# Substitutions in a nanobody against archaeal adenosylmethionine decarboxylase

The target is adenosylmethionine decarboxylase from Archaea.

Target sequence: MTSAHGKHIYIDYIGYYRNEIHNGEWMLAIMEKAVERAGVRQVHSHVVEFDGSLSPTGFAAVLLLDESHVSAHCYYDQGWLALDAFTCGGGNPNLIADFIDDALQYEMPKITQMRRDCVERFLHEDLDKK

Starting nanobody (VHH), numbered sequentially along the chain: EVQLVESGGGVVQPGGSLRLSCAASGFTSNPLIMYWYRQAAGIERELIASIILSGRTRYVDSVKGRFTISRDNSENTMYLQMNSLRAEDTGLYYCAAYSWSPREGGLYWGQGTLVTVSS

Here is the predicted structure of the unmutated complex.
């Protein structure tokens, strides 16, 4: 029994190394497709590629969704990628996360998922106090 | 099967304009990203512009303000409007497309169209 109104999936990867194709633009395109297939309305998107001058080389990508978000942050030098998929109401963030993971596993020969967790959000009652 | 066919290349004077087209066929869904590359003699192929399915564009500095990439998703065709052409824009221009479906995908290339800018 739960009173939660949101679910947040977060995934940590290693093995995300830059090449001409697999950059922040690519990640944003994959995220947009994942959200479209999951049937969640996209409101806004943005991606910034960092060239190392002010921030370490990498990217930050975000989608604002109807009452939700998806984001990805990458440090190219270490090959680190952090992926977040948060949905409110009846959305299923697993659909979004699974699509992105499938693309990463197919395209990125060294990608390794180090963790994946799901946290309930907008929790209205303490589920463990019984 | 999957094909990318460029057209619109030719000979033009400095300061002139050309419009390149890339017709994509054989994809099960519209490519997620489409690209224009160019290759000048003695230089490795370089990316000059890209456009994702939702319309966001990116350009290298040497073409910003002069070149405009666009796509028509209903016809699965990408364009490159090239204005204020310079001699250094001479080269072979390639269309490329990235397509992804679960467990299927990759980068696909066209054969190229030649652009010559000479006085």
């Amino acid at each position: 029994m739960t009173s939660a109104h949101g679910k947040h999936i977060y995934i940590d990867y290693i093995g995300y190394y830059r090449n001409e194709i697999h950059n922040g633009e690519w990640m944003l395109a994959i995220m947009e497709k994942a959200v479209e297939r999951a049937g969640v309305r996209q409101v806004h998107s943005h991606v910034v590629e960092f060239d190392g001058s002010l921030s370490p080389t990498g990217f930050a990508a975000v989608l604002l969704l109807d009452e939700s978000h998806v984001s990805a942050h990458c440090y190219y030098d270490q090959g680190w990628l952090a992926l977040d998929a948060f949905t409110c109401g009846g959305g299923n963030p697993n659909l979004i996360a699974d699509f992105i993971d499938d693309a990463l596993q197919y395209e990125m020969p060294k990608i390794t998922q180090m963790r994946r967790d799901c946290v309930e959000r907008f929790l209205h009652e303490d589920l463990d106090k019984k | 099967e999957v094909q990318l066919v460029e057209s619109g290349g030719g000979v033009v004077q400095p300061g002139g304009s050309l419009r390149l087209s890339c017709a994509a066929s054989g994809f099960t869904s519209n490519p997620l990203i489409m690209y224009w590359y160019r290759q000048a003699a003695g230089i490795e192929r370089e990316l000059i512009a890209s456009i994702i399915l939702s319309g966001r564009t990116r350009y290298v500095d040497s073409v910003k303000g002069r070149f405009t990439i666009s796509r028509d998703n209903s016809e699965n065709t990408m364009y490159l409007q090239m204005n204020s052409l310079r001699a250094e824009d001479t080269g072979l221009y390639y269309c490329a497309a990235y397509s992804w479906s679960p467990r299927e995908g990759g980068l696909y290339w066209g054969q190229g169209t030649l652009v010559t800018v000479s006085s």

All structures and binding effects described here are computed predictions, not experimental measurements.

## G105N

Is it true, as my colleague thinks, that the binder's G105N mutant binds more poorly than the starting design, our first reference?

Yes, the prediction agrees, and the reference stays. In the binder's CDR3, G105 makes a backbone hydrogen bond to target Y106. Asparagine rests against that tyrosine but loses the bond. Glycine may permit a backbone shape that is harder to reach with a side chain attached.

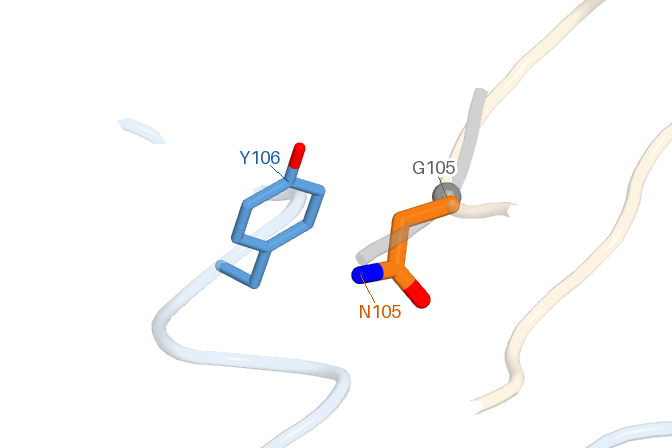
G105N beside target Y106, with the old residue in gray, the new side chain in orange and the target in blue. Each close-up shows one of several predicted models, with close polar atoms joined by dashes; only those that persist from model to model count as bonds in the text.

## Y35M

Would you call Y35M a gain or a loss for binding?

Seemingly a large loss, as modelled. Y35 in the binder's CDR1 lies against I21 in a target loop. With methionine, the nanobody has no reliable placement on the target. Methionine is hydrophobic but flexible, so the rigid ring may be what counts, either against I21 or as support for neighboring binder residues.

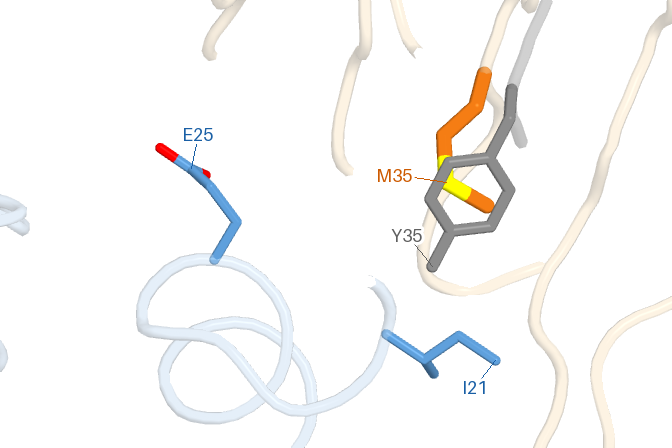
Y35M with target I21 and E25.

## Y35V

Does binding rise after Y35V?

No, predicted binding falls sharply. Valine replaces the ring that meets target I21 with a short, branched group, and again no trustworthy complex emerges. Together with methionine, this suggests that hydrophobicity alone cannot stand in for tyrosine's size and shape.

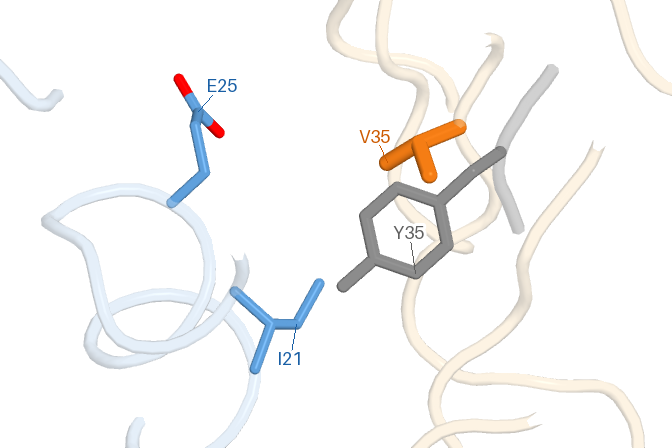
Y35V with target I21 and E25.

## S54V

My colleague thinks S54V binds more poorly than the reference. Would you agree?

Yes, it is predicted to bind far more poorly. S54 in the binder's CDR2 forms a hydrogen bond with E32 on a target helix. Valine has no hydroxyl to offer, and the mutant's binding mode is uncertain. A branched, nonpolar group is probably a poor neighbor for that carboxylate.

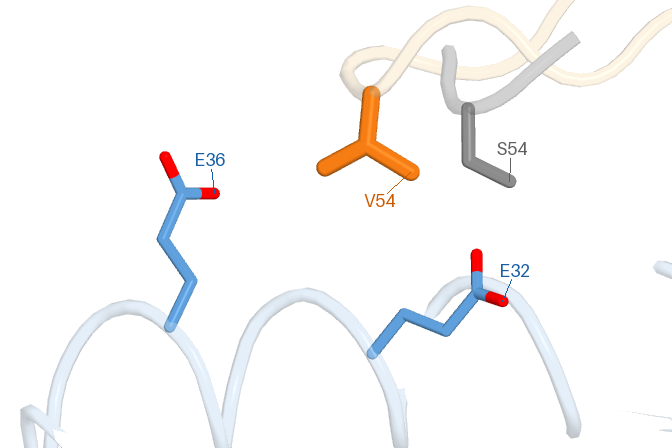
S54V with target E32 and E36.

## R56F

In your view, is R56F a gain or a loss for binding?

A predicted gain, and this mutant becomes the reference. R56 in the binder's CDR2 touches target V47 and donates a hydrogen bond to its backbone. Phenylalanine gives up that bond, keeps the V47 contact and also reaches target L28 and H46, spanning a helix and a strand. Covering this largely nonpolar patch appears to be worth more than the hydrogen bond, perhaps partly because no charge has to be drawn out of water.

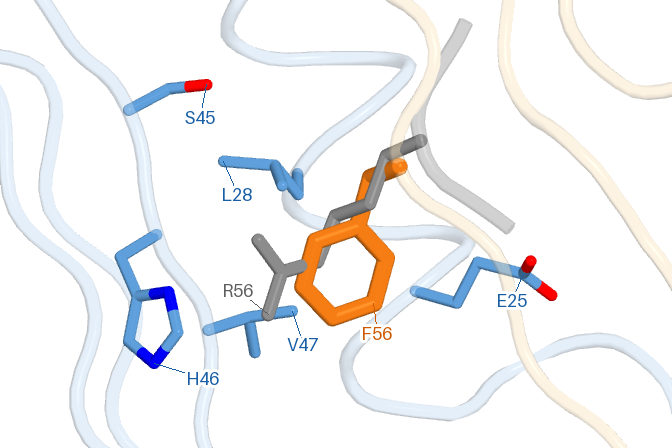
R56F with target E25, L28, S45, H46 and V47.

## S54H

Can you determine whether binding rises after S54H?

It falls in the prediction, so the binder keeps S54. Histidine leans on target E32 without reproducing serine's hydrogen bond. Binder I52 also gains contact with E32, but this does not make up the difference. Both replacements at position 54 point toward a need for a small, well-placed hydrogen-bond donor.

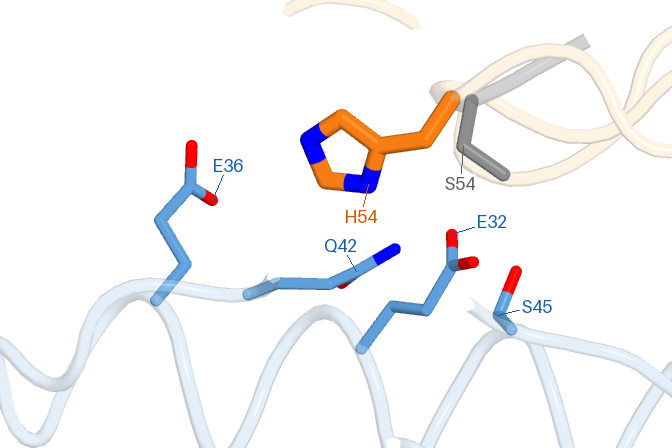
S54H with target E32, E36, Q42 and S45.

## F56I

Is my colleague correct that F56I binds more weakly than the reference?

No, computed binding is comparable, and F56 stays. Isoleucine trades the ring's contacts with target L28, H46 and V47 for contact with S45 on the same strand. The contacts alone do not explain the tie, though it suggests that this site accepts more than one nonpolar shape.

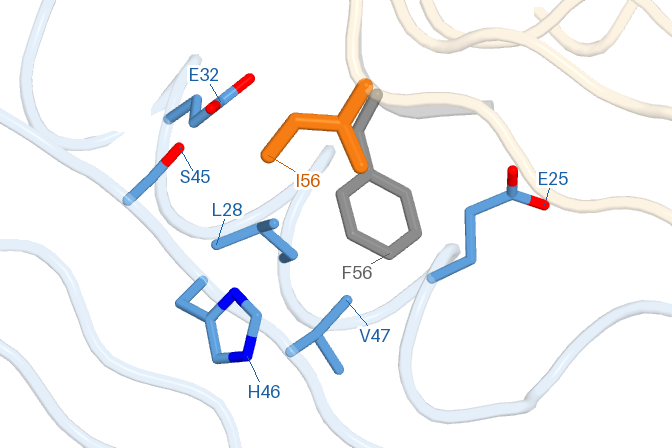
F56I with target E25, L28, E32, S45, H46 and V47.

## W100K

Would you judge W100K a gain or a loss?

A heavy loss, according to the prediction. W100 in the binder's CDR3 sits against target I30, F99, A103 and Y106, a hydrophobic surface formed by helices. The lysine mutant cannot be positioned with confidence. Its slender chain would probably cover little of that surface while bringing a charge into it.

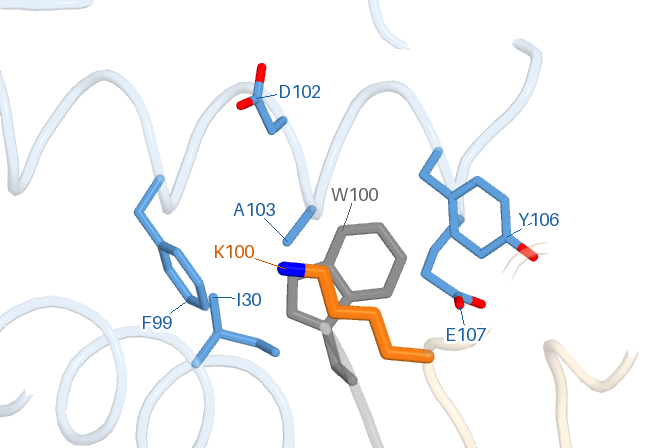
W100K with target I30, F99, D102, A103, Y106 and E107.

## Y98H

Does Y98H increase binding?

No, modelled binding drops steeply. Y98 in the binder's CDR3 both presses against and hydrogen bonds to target W26 and E107. With histidine, no dependable arrangement is found. Although histidine is aromatic and can form hydrogen bonds, it is shorter and likely cannot reach the same partners.

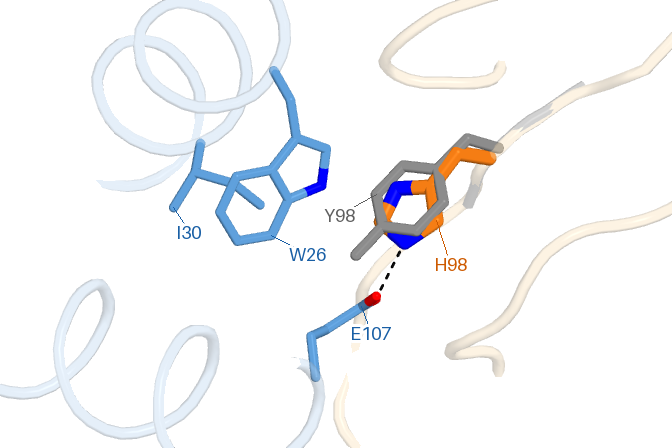
Y98H with target W26, I30 and E107.

## Y98G

Is it true, as my colleague suspects, that Y98G binds less well than the reference?

Yes, and by a wide predicted margin. Glycine removes the entire side chain that engages target W26 and E107, and the structure of the complex is left in doubt. The substitution probably opens a gap at the interface and may also loosen CDR3.

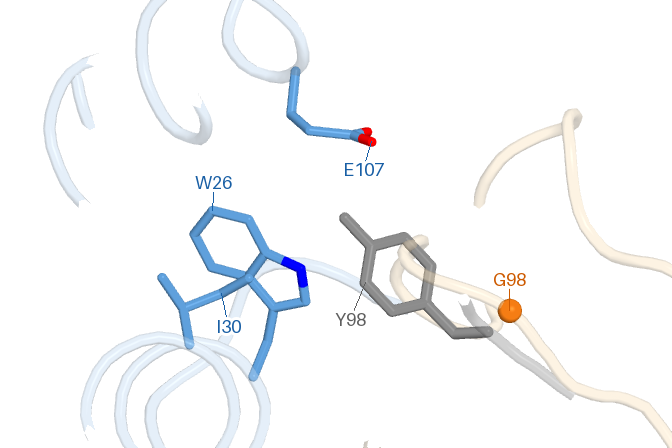
Y98G laid onto the earlier design's pose, with target W26, I30 and E107.

## W100N

Is W100N, in your opinion, a gain or a loss for binding?

Seemingly a large loss in predicted binding. Asparagine is small and polar, an unlikely match for the surface that tryptophan covers on target I30, F99, A103 and Y106, and the mutant finds no convincing fit. Since a neutral residue also fails, lysine's charge is probably only part of the problem; the missing ring is common to both.

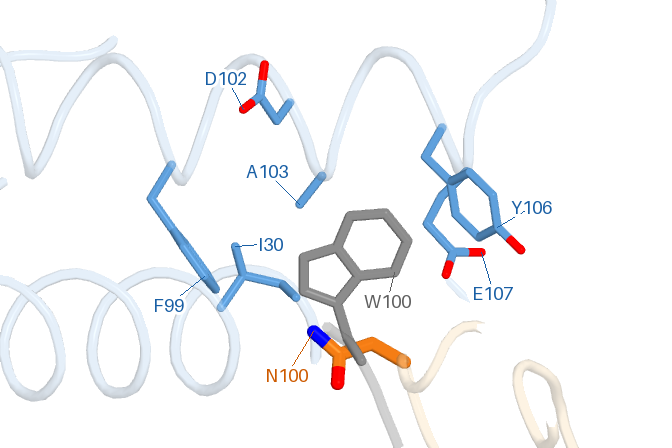
W100N with target I30, F99, D102, A103, Y106 and E107.

## I52N

Does binding go up with I52N?

No, it is expected to fall a long way. I52 in the binder's CDR2 lies along a target helix at E25, L28 and A29. Asparagine leaves the nanobody without a well-defined position. Its amide would presumably shed water beside L28 and A29 without finding hydrogen bonds in return.

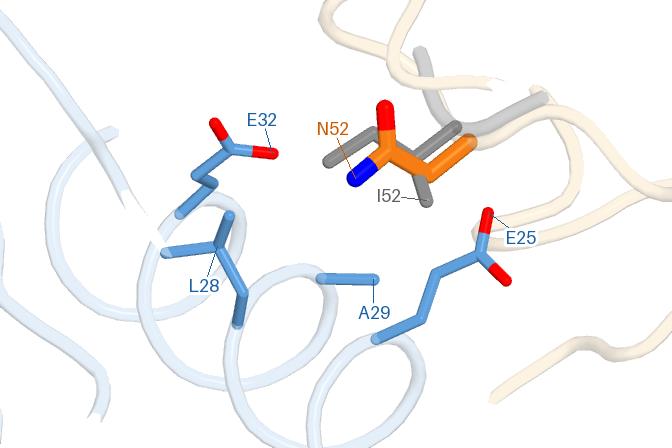
I52N with target E25, L28, A29 and E32.

## L107E

A colleague believes L107E binds more poorly than the reference. Is that so?

Yes, far more poorly in the prediction. L107 in the binder's CDR3 makes a hydrophobic contact with target I21. With glutamate there, no credible bound structure is obtained. The likely reason is that isoleucine's hydrocarbon side chain offers a carboxylate nothing to pair with.

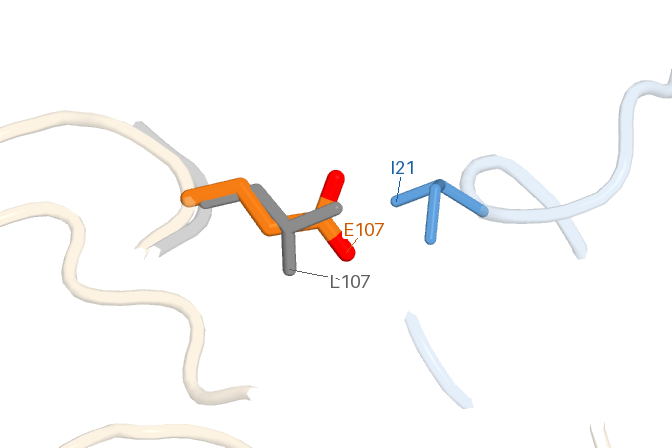
L107E laid onto the earlier design's pose, with target I21.

## W100Y

Would you tell me whether W100Y is a gain or a loss?

A computed gain, so the reference now carries R56F/W100Y. Tyrosine retains tryptophan's contacts with target I30, F99, A103 and Y106 and adds a hydrogen bond to target D102. Unlike lysine or asparagine, it supplies a polar group while keeping an aromatic face on the hydrophobic surface, which plausibly explains the improvement.

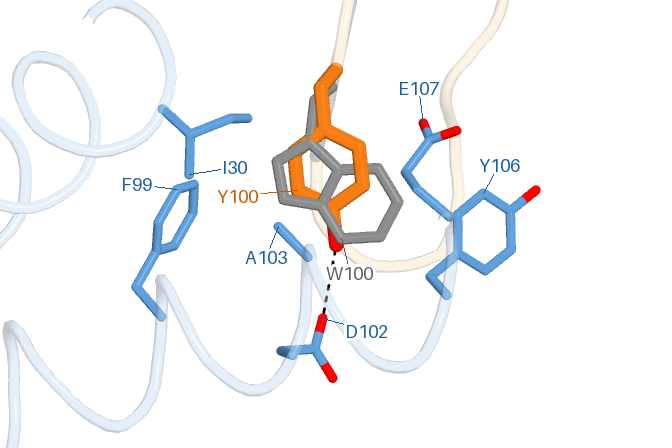
W100Y with target I30, F99, D102, A103, Y106 and E107.

## I33V

Does binding rise after I33V?

No, predicted binding falls. I33 in the binder's CDR1 nestles against target W26 and A29, whereas valine only grazes A29. Elsewhere, binder framework residue Y37 loses its hydrogen bond and packing with target E20. Removing a single carbon may therefore alter how the nanobody sits.

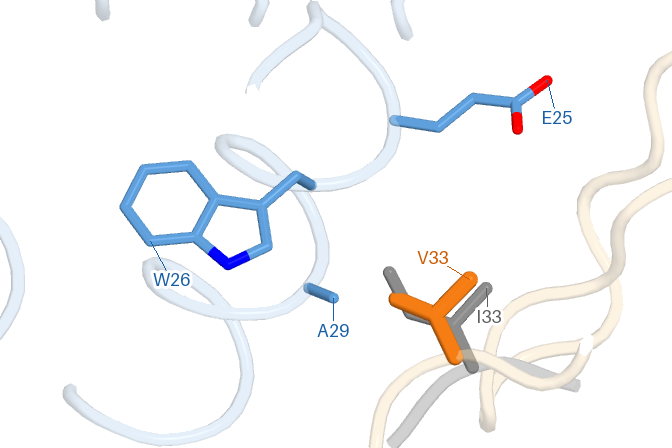
I33V with target E25, W26 and A29.

## I33R

Would you side with my colleague, who thinks I33R binds more weakly than the reference?

Yes, modelled binding is much weaker. Arginine brings a long, charged chain to the spot where isoleucine meets target W26 and A29, and the mutant settles into no clear binding mode. Read alongside valine, this suggests a closely fitted nonpolar site.

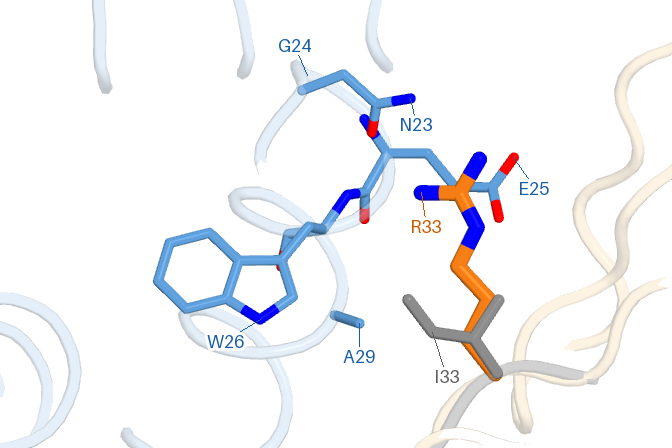
I33R laid onto the earlier design's pose, with target N23, G24, E25, W26 and A29.

## F56I with Y100 in place

Now that the binder carries Y100, is F56I a gain or a loss?

Seemingly neither; the prediction is a wash, and F56 is retained. As before, isoleucine touches target S45 in place of L28, H46 and V47. The tolerance at binder position 56 appears to hold with either aromatic residue at position 100.

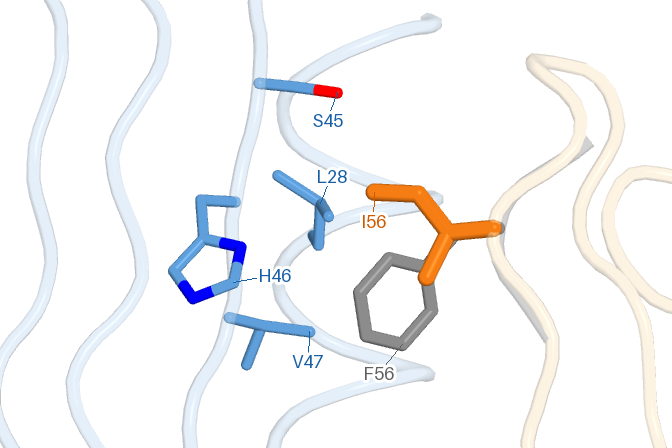
F56I with target L28, S45, H46 and V47.

## Y98F

Can you determine whether Y98F raises binding?

It lowers computed binding, so the binder keeps Y98. Phenylalanine still lies against target W26 and E107 but cannot hydrogen bond to them. It also picks up contact with target I30, which binder Y100 loses. The setback is milder than with histidine or glycine, suggesting that the six-membered ring provides the fit and the hydroxyl strengthens it.

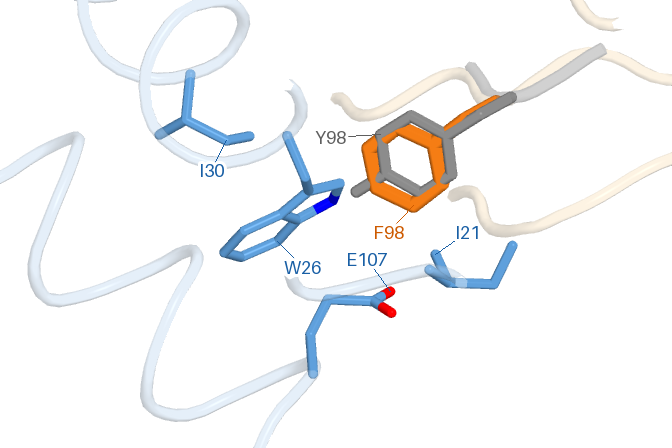
Y98F with target I21, W26, I30 and E107.

## R56F/W100Y and what the target wants

The best design overall carries R56F/W100Y. It is predicted to bind far better than the starting nanobody, and its interface is modelled with confidence.

Final sequence: EVQLVESGGGVVQPGGSLRLSCAASGFTSNPLIMYWYRQAAGIERELIASIILSGFTRYVDSVKGRFTISRDNSENTMYLQMNSLRAEDTGLYYCAAYSYSPREGGLYWGQGTLVTVSS

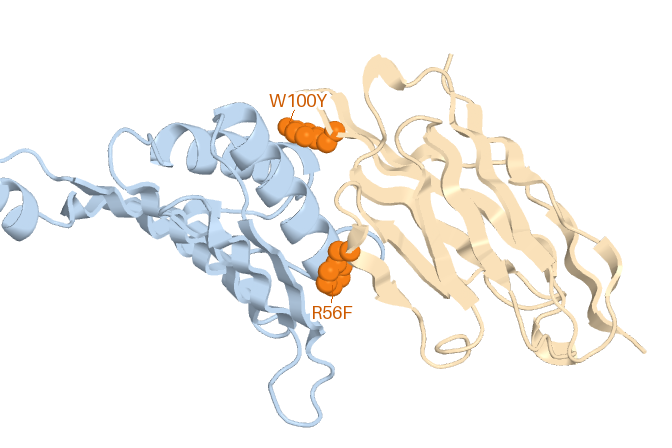
The whole final complex, with the target in pale blue, the binder in pale orange and the R56F/W100Y side chains as orange spheres.

The predictions favor tyrosines at binder positions 98 and 100, where each combines ring packing with hydrogen bonding. Y98 engages target W26 and E107, while Y100 covers target I30, F99, A103 and Y106 and bonds to D102.

Around them, the predictions favor hydrophobic binder residues: I33 against target W26 and A29, I52 along target E25, L28 and A29, and L107 against target I21. At binder position 56, phenylalanine and isoleucine serve about equally. Binder Y35 is also worth keeping, although its contact with I21 is absent from the final model, so its role may be structural.

The target's glutamates are met by hydroxyls, with binder Y37, S50 and S54 bonding to target E20, E25 and E32, respectively. Of these, only S54 is tested by substitution, and serine does best.

The changes to avoid, on these predictions, are charged or strongly polar groups in place of the hydrophobic contacts, loss of the rings at binder positions 35, 98 and 100, and a shorter side chain at 33. Replacing Y98 even with another ring, enlarging S54 or putting asparagine in place of G105 is also expected to weaken binding.